# Sequence changes in a minibinder against a bacterial VapC toxin

The target was a bacterial VapC family toxin of a type II toxin-antitoxin system.

Target sequence: MTARLLLDTNALLWWLADDGERLGAVARDRIADPDAAVYVSAISSTEIAIKQSIGKLRAPDDLADQVEANGFIELPLLIRHGSTLATLPCHHRDPFDRMLLAQASSEGLTLITGDRALAAYDVPLIPTWQ

Starting binder: GKTIKEKIKELDKEFEKAQEEIYKQGEKKLTVDVITNMGIPSYFIMELEEEDYSDKTAEKMIDILKKMIYYMDKDKEKFEKLLKEIQEVVKKAN

Here is the predicted structure of the unmutated complex.
Amino acid sequence: MTARLLLDTNALLWWLADDGERLGAVARDRIADPDAAVYVSAISSTEIAIKQSIGKLRAPDDLADQVEANGFIELPLLIRHGSTLATLPCHHRDPFDRMLLAQASSEGLTLITGDRALAAYDVPLIPTWQ
Amino acid sequence: GKTIKEKIKELDKEFEKAQEEIYKQGEKKLTVDVITNMGIPSYFIMELEEEDYSDKTAEKMIDILKKMIYYMDKDKEKFEKLLKEIQEVVKKAN
């Protein structure tokens, strides 16, 4: 059975930085599984652009090349993801996290995340802290 | 005069109403660009609530955000210019 995983923005950046302290062994083993389909959202690119410009986040200059080199699959934002977003309960305020949850729900993906608050949603999660 | 916290609450309500109106129009208005752009004012409203900006900085952010909320489904180029403006305001405050 092929795992279908969606990285949140931090999980992606921690993987690319080889940050074993913040991206724990459980998440790393799942991402490294050669049979897993690992997705990276276009929303992560937007989040990075906004937060990096204001000094809240740092990301590599060649992000798209590194996503491709790792064999990750780009997940574009589709209209149906926006429709799903409109149905999500308001447990969490971060709009980028909410968009990622909507994509994961819509596409049947398991979200890899370091944000414990997302456990309130009915979306399968793999925590980065284990 | 209204406090900054009261102004932020009003801004958030204005944003929610604008989002509801966009979703009511469905596929006529709901494009990938519009969905993406709606997340951006939401992020900066969260920043206003969670970070300790000076009143002067917060007032500038609120003024820009009112315009962003108006243009997010109407004018991509104006929206992008406003995004650069608010990014600069926040960058200088940090």
């Amino acid at each position: 059975m092929t795992a279908r995983l969606l990285l949140d923005t931090n999980a992606l950046l921690w993987w690319l930085a080889d940050d074993g302290e913040r991206l724990g062994a459980v998440a790393r083993d799942r991402i490294a599984d050669p049979d897993a389909a690992v997705y990276v959202s276009a929303i992560s690119s937007t989040e990075i652009a906004i937060k990096q410009s204001i000094g809240k986040l740092r990301a590599p200059d060649d992000l798209a090349d590194q996503v491709e080199a790792n064999g990750f699959i780009e997940l574009p934002l589709l209209i149906r993801h926006g429709s799903t977003l409109a149905t999500l309960p308001c447990h969490h305020r971060d709009p980028f996290d909410r968009m990622l949850l909507a994509q994961a729900s819509s596409e049947g993906l398991t979200l890899i995340t370091g944000d414990r608050a997302l456990a309130a949603y009915d979306v399968p999660l793999i925590p980065t802290w284990q | 005069g209204k406090t900054i916290k009261e102004k932020i609450k009003e801004l958030d309500k204005e944003f929610e109403k604008a989002q509801e109106e966009i979703y009511k129009q469905g596929e006529k208005k709901l494009t990938v660009d519009v969905i993406t752009n709606m997340g951006i004012p939401s992020y900066f409203i969260m920043e206003l609530e969670e970070e300790d900006y000076s009143d002067k900085t917060a007032e500038k952010m609120i003024d820009i955000l009112k315009k962003m909320i108006y243009y997010m489904d109407k004018d991509k180029e104006k929206f992008e210019k406003l995004l650069k403006e608010i990014q600069e305001v926040v960058k200088k405050a940090n």

All structures and binding outcomes described here were computational predictions, and none was measured experimentally.

## 1. F44→Y/E47→F

The mutant F44→Y/E47→F was predicted to be strongly affinity-reducing. In binder helix 2, F44 had packed against target I50, which tyrosine only grazed. Phenylalanine at 47 lay against target I54 and K56 but gave up the salt bridge to that lysine. The binder shifted and lost contacts with target L78, I79 and G82, and either edit could have been responsible.

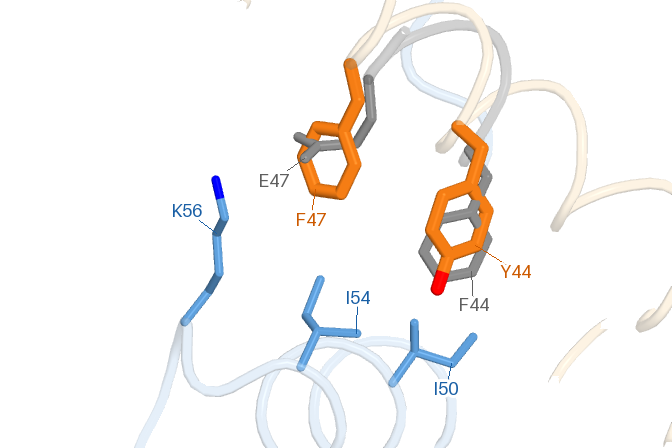
Binder edits F44→Y/E47→F, with old side chains in gray, new ones in orange, and target I50, I54 and K56 in blue. Dashes in these pictures mark polar contacts in a single prediction; some don't hold up in repeat predictions, and the text doesn't count them.

## 2. I40→V

Predicted binding remained comparable after I40→V, and the edit was not kept. Both side chains reached target I50 from helix 2, suggesting that the extra carbon of isoleucine contributed little.

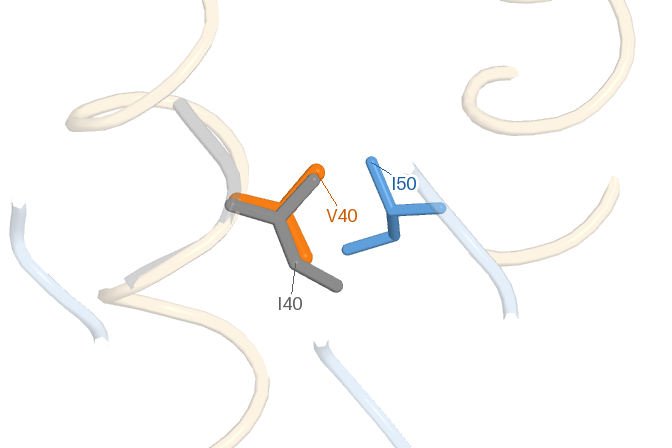
I40→V beside target I50.

## 3. S42→P/L83→Y

Adding S42→P/L83→Y was expected to make binding much weaker. Proline kept the contact with target P95, and tyrosine in helix 4 rested on target I50, which leucine had hardly reached. However, binder Y43 lost target P95 and binder M46 lost target R93. Proline, lacking a backbone NH, may have distorted helix 2, although its effect was not separated from that of the bulky tyrosine.

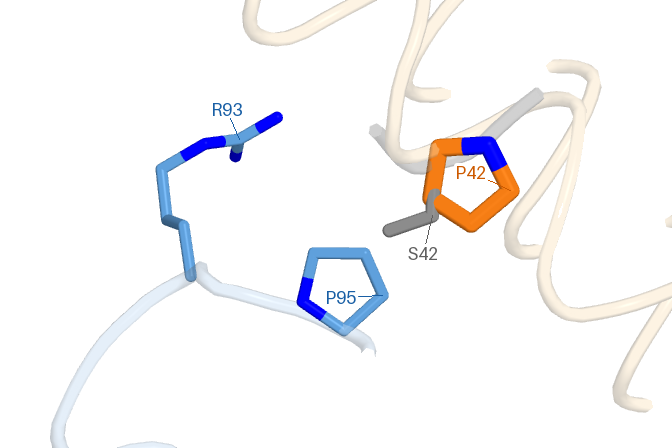
S42→P with target R93 and P95.

## 4. M46→Y/E51→S

As a variant of the current lead, M46→Y/E51→S was modelled as a far weaker binder. Tyrosine in helix 2 retained methionine's contacts with target R93 and D94 and added P95. In the following loop, serine could not replace the salt bridge from binder E51 to target K56. The lost charge pair was a plausible cause, but a poorly fitting ring could not be excluded.

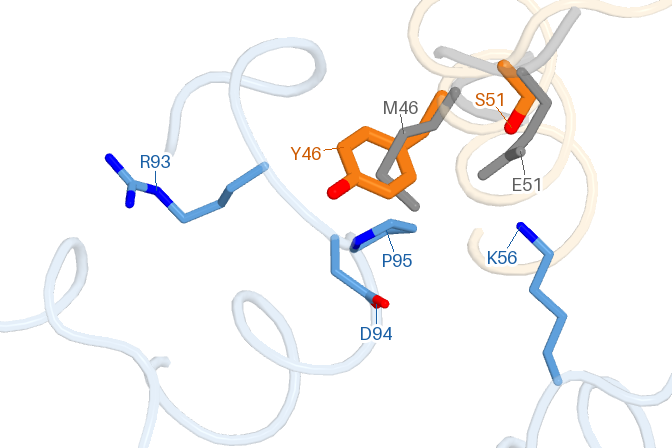
M46→Y/E51→S with target K56, R93, D94 and P95.

## 5. S42→A

S42→A was computed to be affinity-enhancing, and this mutant became the current lead. Alanine sat against target P95 just as serine had, so the contacts did not explain the gain. Alanine favors helices and has no hydroxyl to desolvate, which may have suited a helix 2 position facing a nonpolar proline ring.

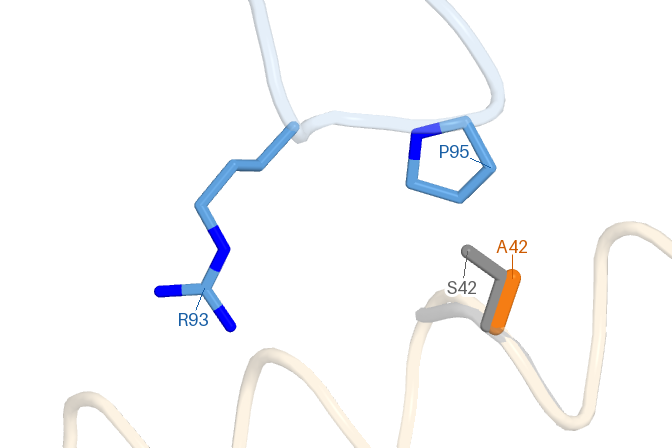
S42→A with target R93 and P95.

## 6. Q87→L

After Q87→L, modelled binding stayed about level with that of the current lead, which was retained. Glutamine in helix 4 had touched target S53 and I54, whereas leucine touched I50 and S53. Trading one isoleucine partner for another apparently offered no net benefit.

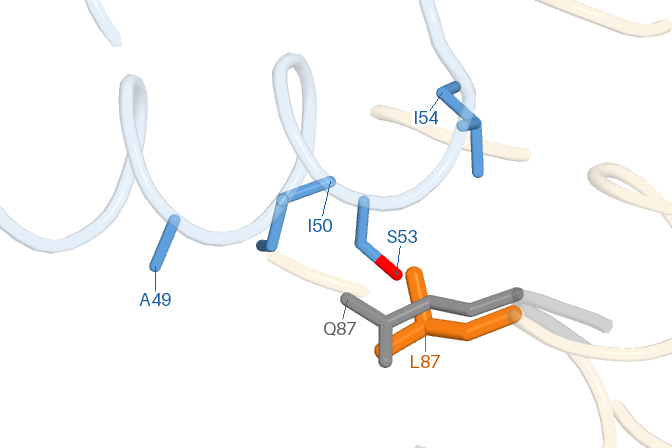
Q87→L with target A49, I50, S53 and I54.

## 7. Y23→K/Q87→R

Introducing Y23→K/Q87→R was predicted to weaken binding greatly. From helix 1, Y23 had hydrogen-bonded to the backbone of target G82 and packed against G82 and A86, while lysine found no stable partner. Arginine at 87 kept glutamine's packing and added a hydrogen bond to target S53. Losing the tyrosine therefore seemed the likelier cause.

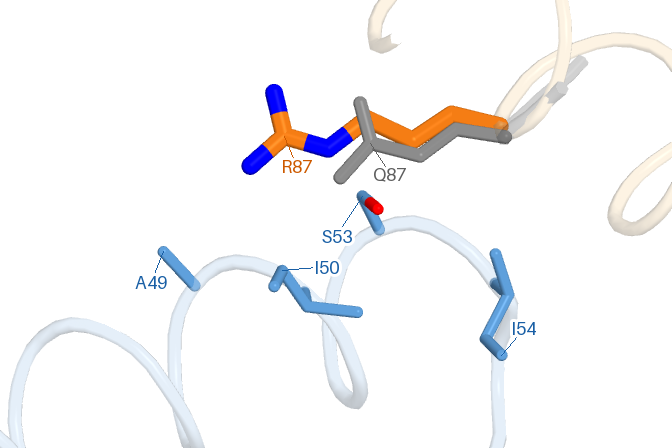
Q87→R with target A49, I50, S53 and I54.

## 8. F44→V

The F44→V mutant was a much poorer predicted binder than the current lead. Valine lost the ring's contact with target I50 and only brushed I54. The binder moved, bringing its F15 and Q19 onto target R93 while its Y23 lost the hydrogen bond to target G82. This isolated edit suggested that F44 helped to set the orientation of the whole binder.

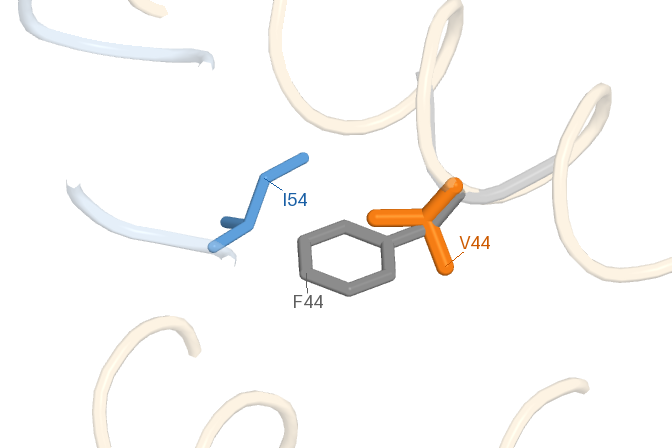
F44→V near target I54, with the old binder superimposed on the new pose.

## 9. Y43→Q/E47→Y

The predicted effect of Y43→Q/E47→Y was a large reduction in affinity. In helix 2, Y43 had spanned target I50, K51, I54, P95 and F96, of which glutamine reached only P95 and F96. Tyrosine at 47 exchanged the salt bridge to target K56 for packing against I54 and K56. Both the reduced nonpolar cover and the missing charge could have contributed.

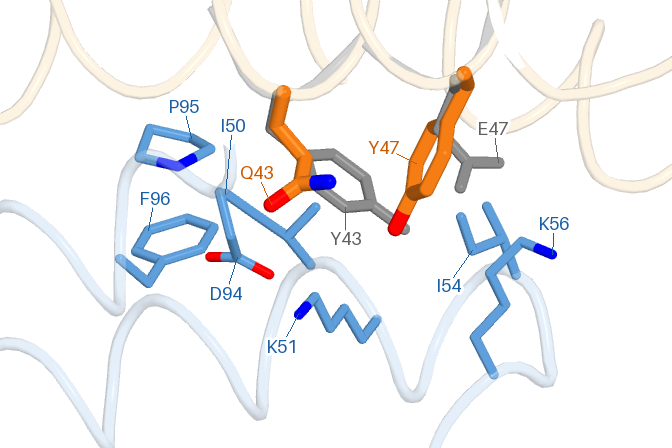
Y43→Q/E47→Y with target I50, K51, I54, K56, P95 and F96.

## 10. F44→G

Computed binding deteriorated sharply after F44→G. The ring that had met target I50 was gone, and the binder could no longer be placed reliably, so its new contacts were unknown. Besides removing hydrophobic bulk, glycine may have loosened helix 2.

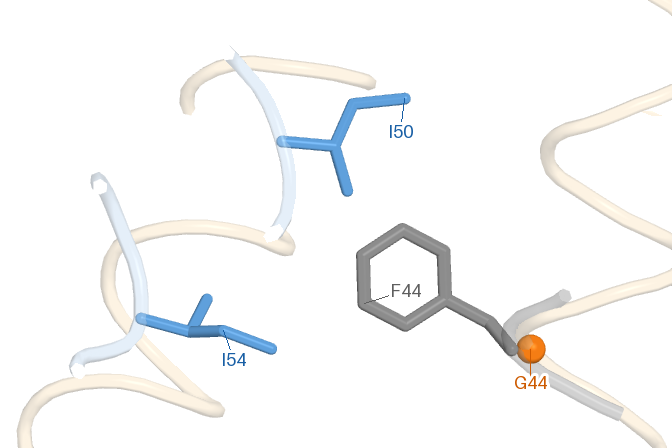
F44→G near target I50 and I54, with the mutant superimposed on the earlier pose.

## 11. F44→Y/E47→K

Adding F44→Y/E47→K was expected to make binding far weaker, and no dependable binding mode emerged. Lysine put a positive charge where glutamate had paired with target K56, presumably turning attraction into repulsion. Tyrosine also added a polar group to the ring that had faced target I50, so the two effects could not be separated.

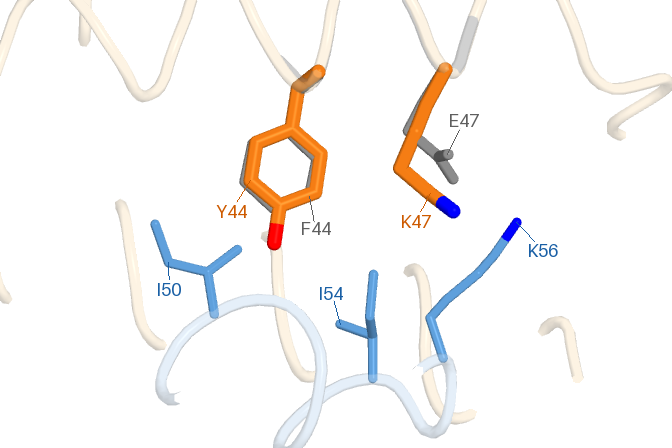
F44→Y/E47→K near target I50, I54 and K56, with the mutant superimposed on the earlier pose.

## 12. E47→R/Q87→R

Relative to the current lead, E47→R/Q87→R was modelled as a much weaker binder. The original residues had engaged target S53, I54 and K56, but the mutant's placement was uncertain. Because Q87→R had still allowed a defined complex in mutant 7, the positive charge at 47, near target K56, was the more probable source of disruption.

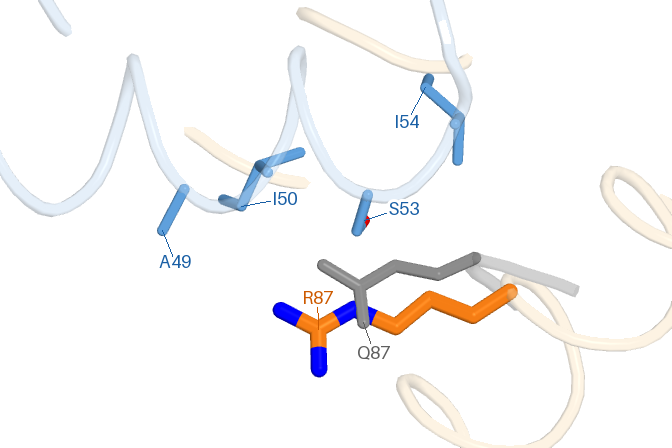
Q87→R with target A49, I50, S53 and I54.

## 13. I35→V

I35→V was predicted to be affinity-reducing. Isoleucine in helix 2 had contacted target L77, I79 and G82, and the shorter valine no longer reached I79. Unlike position 40, this site appeared to benefit from the extra carbon.

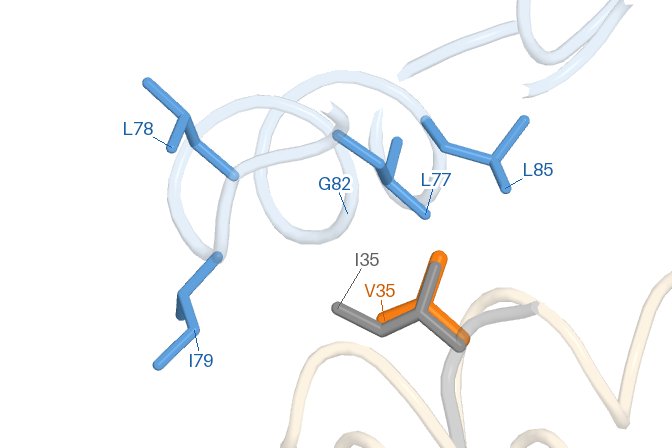
I35→V with target L77, L78, I79, G82 and L85.

## 14. Y23→S/I35→Y

Modelled binding fell steeply after Y23→S/I35→Y. Serine made no lasting contact in place of the tyrosine's hold on target G82 and A86. The new ring at 35 touched target G82 but lost L77 and I79, so greater size did not bring more packing. Together, the edits probably loosened this end of the interface.

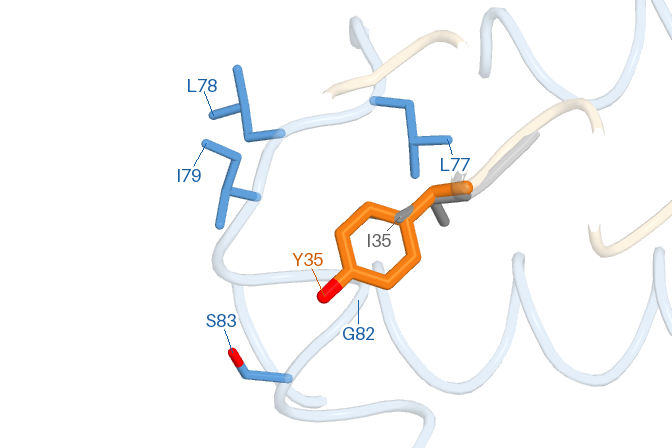
I35→Y with target L77, L78, I79, G82 and S83.

## 15. F44→L/E49→Q

Introducing F44→L/E49→Q was computed to weaken binding severely. Leucine, though hydrophobic, scarcely reached target I50, against which phenylalanine had rested. Farther along helix 2, glutamine reduced the salt bridge with target R93 to a hydrogen bond. New contacts from binder L83 to target I50 and binder Q87 to target S53 did not compensate. The result fitted a need for phenylalanine at 44 without isolating it.

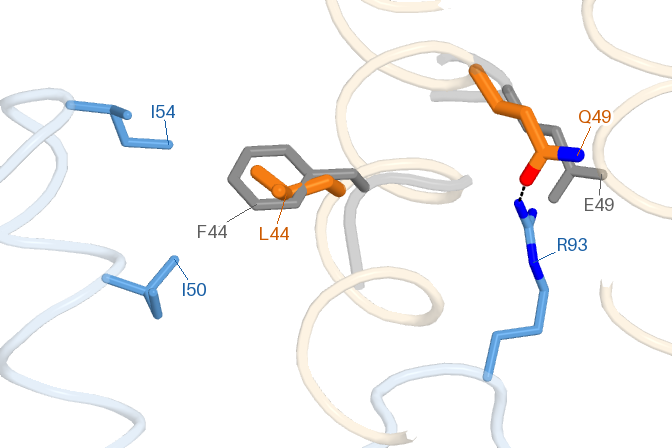
F44→L/E49→Q with target I50, I54 and R93.

## 16. I35→M/Y43→T

The I35→M/Y43→T mutant was a weaker predicted binder than the current lead. Methionine left target L77 and I79 but reached M99, while threonine kept only target I50 from the tyrosine's broad footprint. Binder Y23 lost its backbone hydrogen bond, although binder F15, Y23 and E27 gained packing against target P95, L85 and I79, respectively, which may have limited the damage.

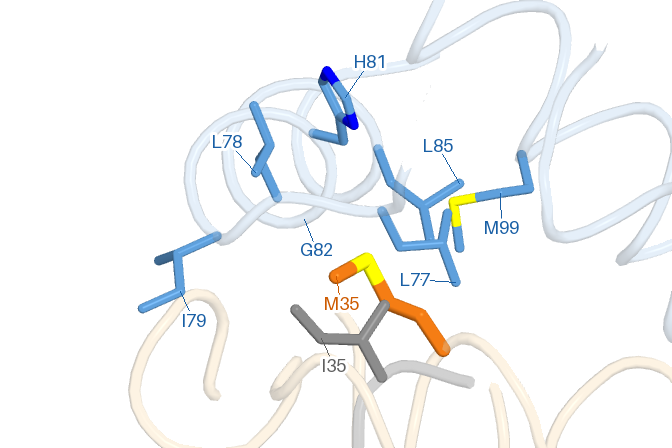
I35→M with target L77, I79, G82 and M99.

## 17. I35→L/G39→L

I35→L/G39→L was predicted to enhance affinity, and both edits joined S42→A in the current lead. Glycine in helix 2 had only skimmed target P95 and M99, whereas leucine at 39 packed against target I43, P95, F96 and M99. Leucine at 35 exchanged target I79 for M99, and binder V32 moved from target L78 to I79. Filling a hydrophobic gap with a helix-favoring residue at 39 was an attractive explanation, but neither edit was tested alone.

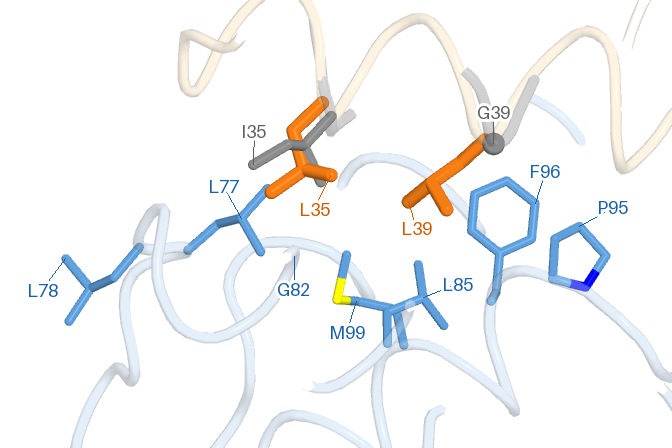
I35→L/G39→L with target L77, G82, P95, F96 and M99.

## 18. N94→Q

Computed binding was essentially unchanged after N94→Q, which was not adopted. The binder's terminal asparagine had hydrogen-bonded to the backbone of target I54, a residue that glutamine merely grazed. That bond may have been worth little at a flexible chain end, or new packing of binder L83 against target I50 may have offset its loss.

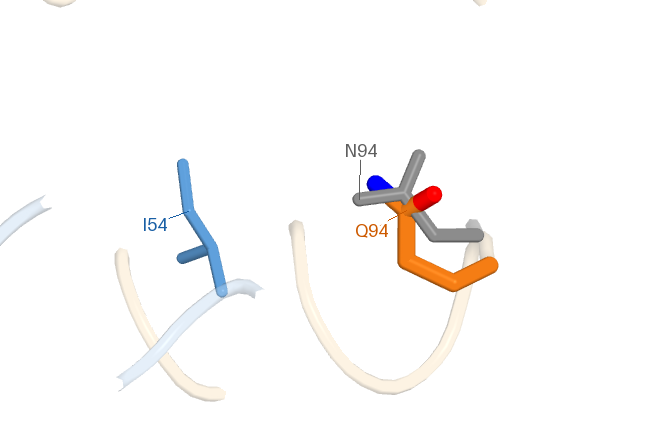
N94→Q beside target I54.

## 19. E47→D

Adding E47→D was expected to make no appreciable difference to binding, and the current lead stood. Aspartate preserved the salt bridge to target K56, suggesting that charge mattered more here than side-chain length.

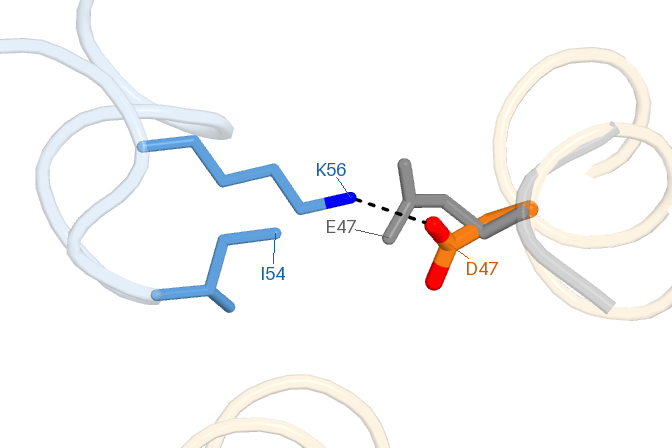
E47→D with target I54 and K56.

## The final design and what the predictions favored

The best design was mutant 17, carrying I35→L/G39→L/S42→A. It was predicted to bind far better than the starting binder, with a confidently modelled interface.

Final sequence: GKTIKEKIKELDKEFEKAQEEIYKQGEKKLTVDVLTNMLIPAYFIMELEEEDYSDKTAEKMIDILKKMIYYMDKDKEKFEKLLKEIQEVVKKAN

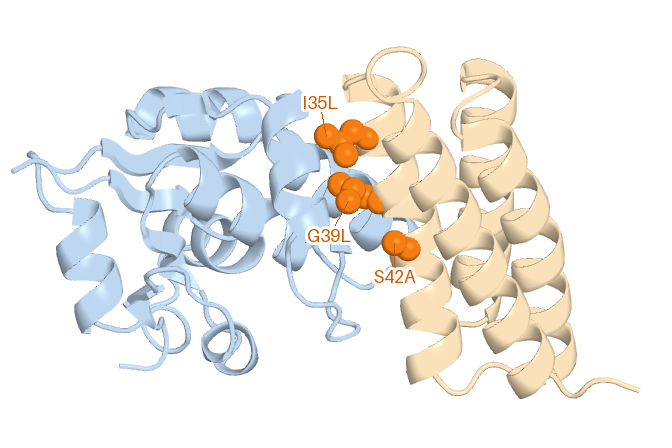
The final complex, with the target in pale blue, the binder in pale orange and the side chains of I35→L/G39→L/S42→A as orange spheres.

The predictions favored a largely nonpolar face on binder helix 2, which carried most of the interface. Leucines at 35 and 39 together covered target I43, L77, G82, P95, F96 and M99, and a small alanine at 42 suited target P95. Binder Y43 linked the target surfaces around I50 and F96, while F44 rested on target I50. Every mutant that replaced either aromatic residue fared worse, although only F44 was edited alone.

Around this core, the favored designs kept Y23 against the backbone of target G82 and acidic residues at 47 and 51 beside target K56, with either glutamate or aspartate serving at 47. The evidence against losing these residues came from paired edits. Binder positions 40, 87 and 94 tolerated valine, leucine and glutamine, respectively, without gain.

The predictions argued against shrinking binder residues 35 or 44. Less directly, they disfavored tyrosine at either site, proline at 42, a positive charge at 47, and giving up a salt bridge to target K56 for additional aromatic packing.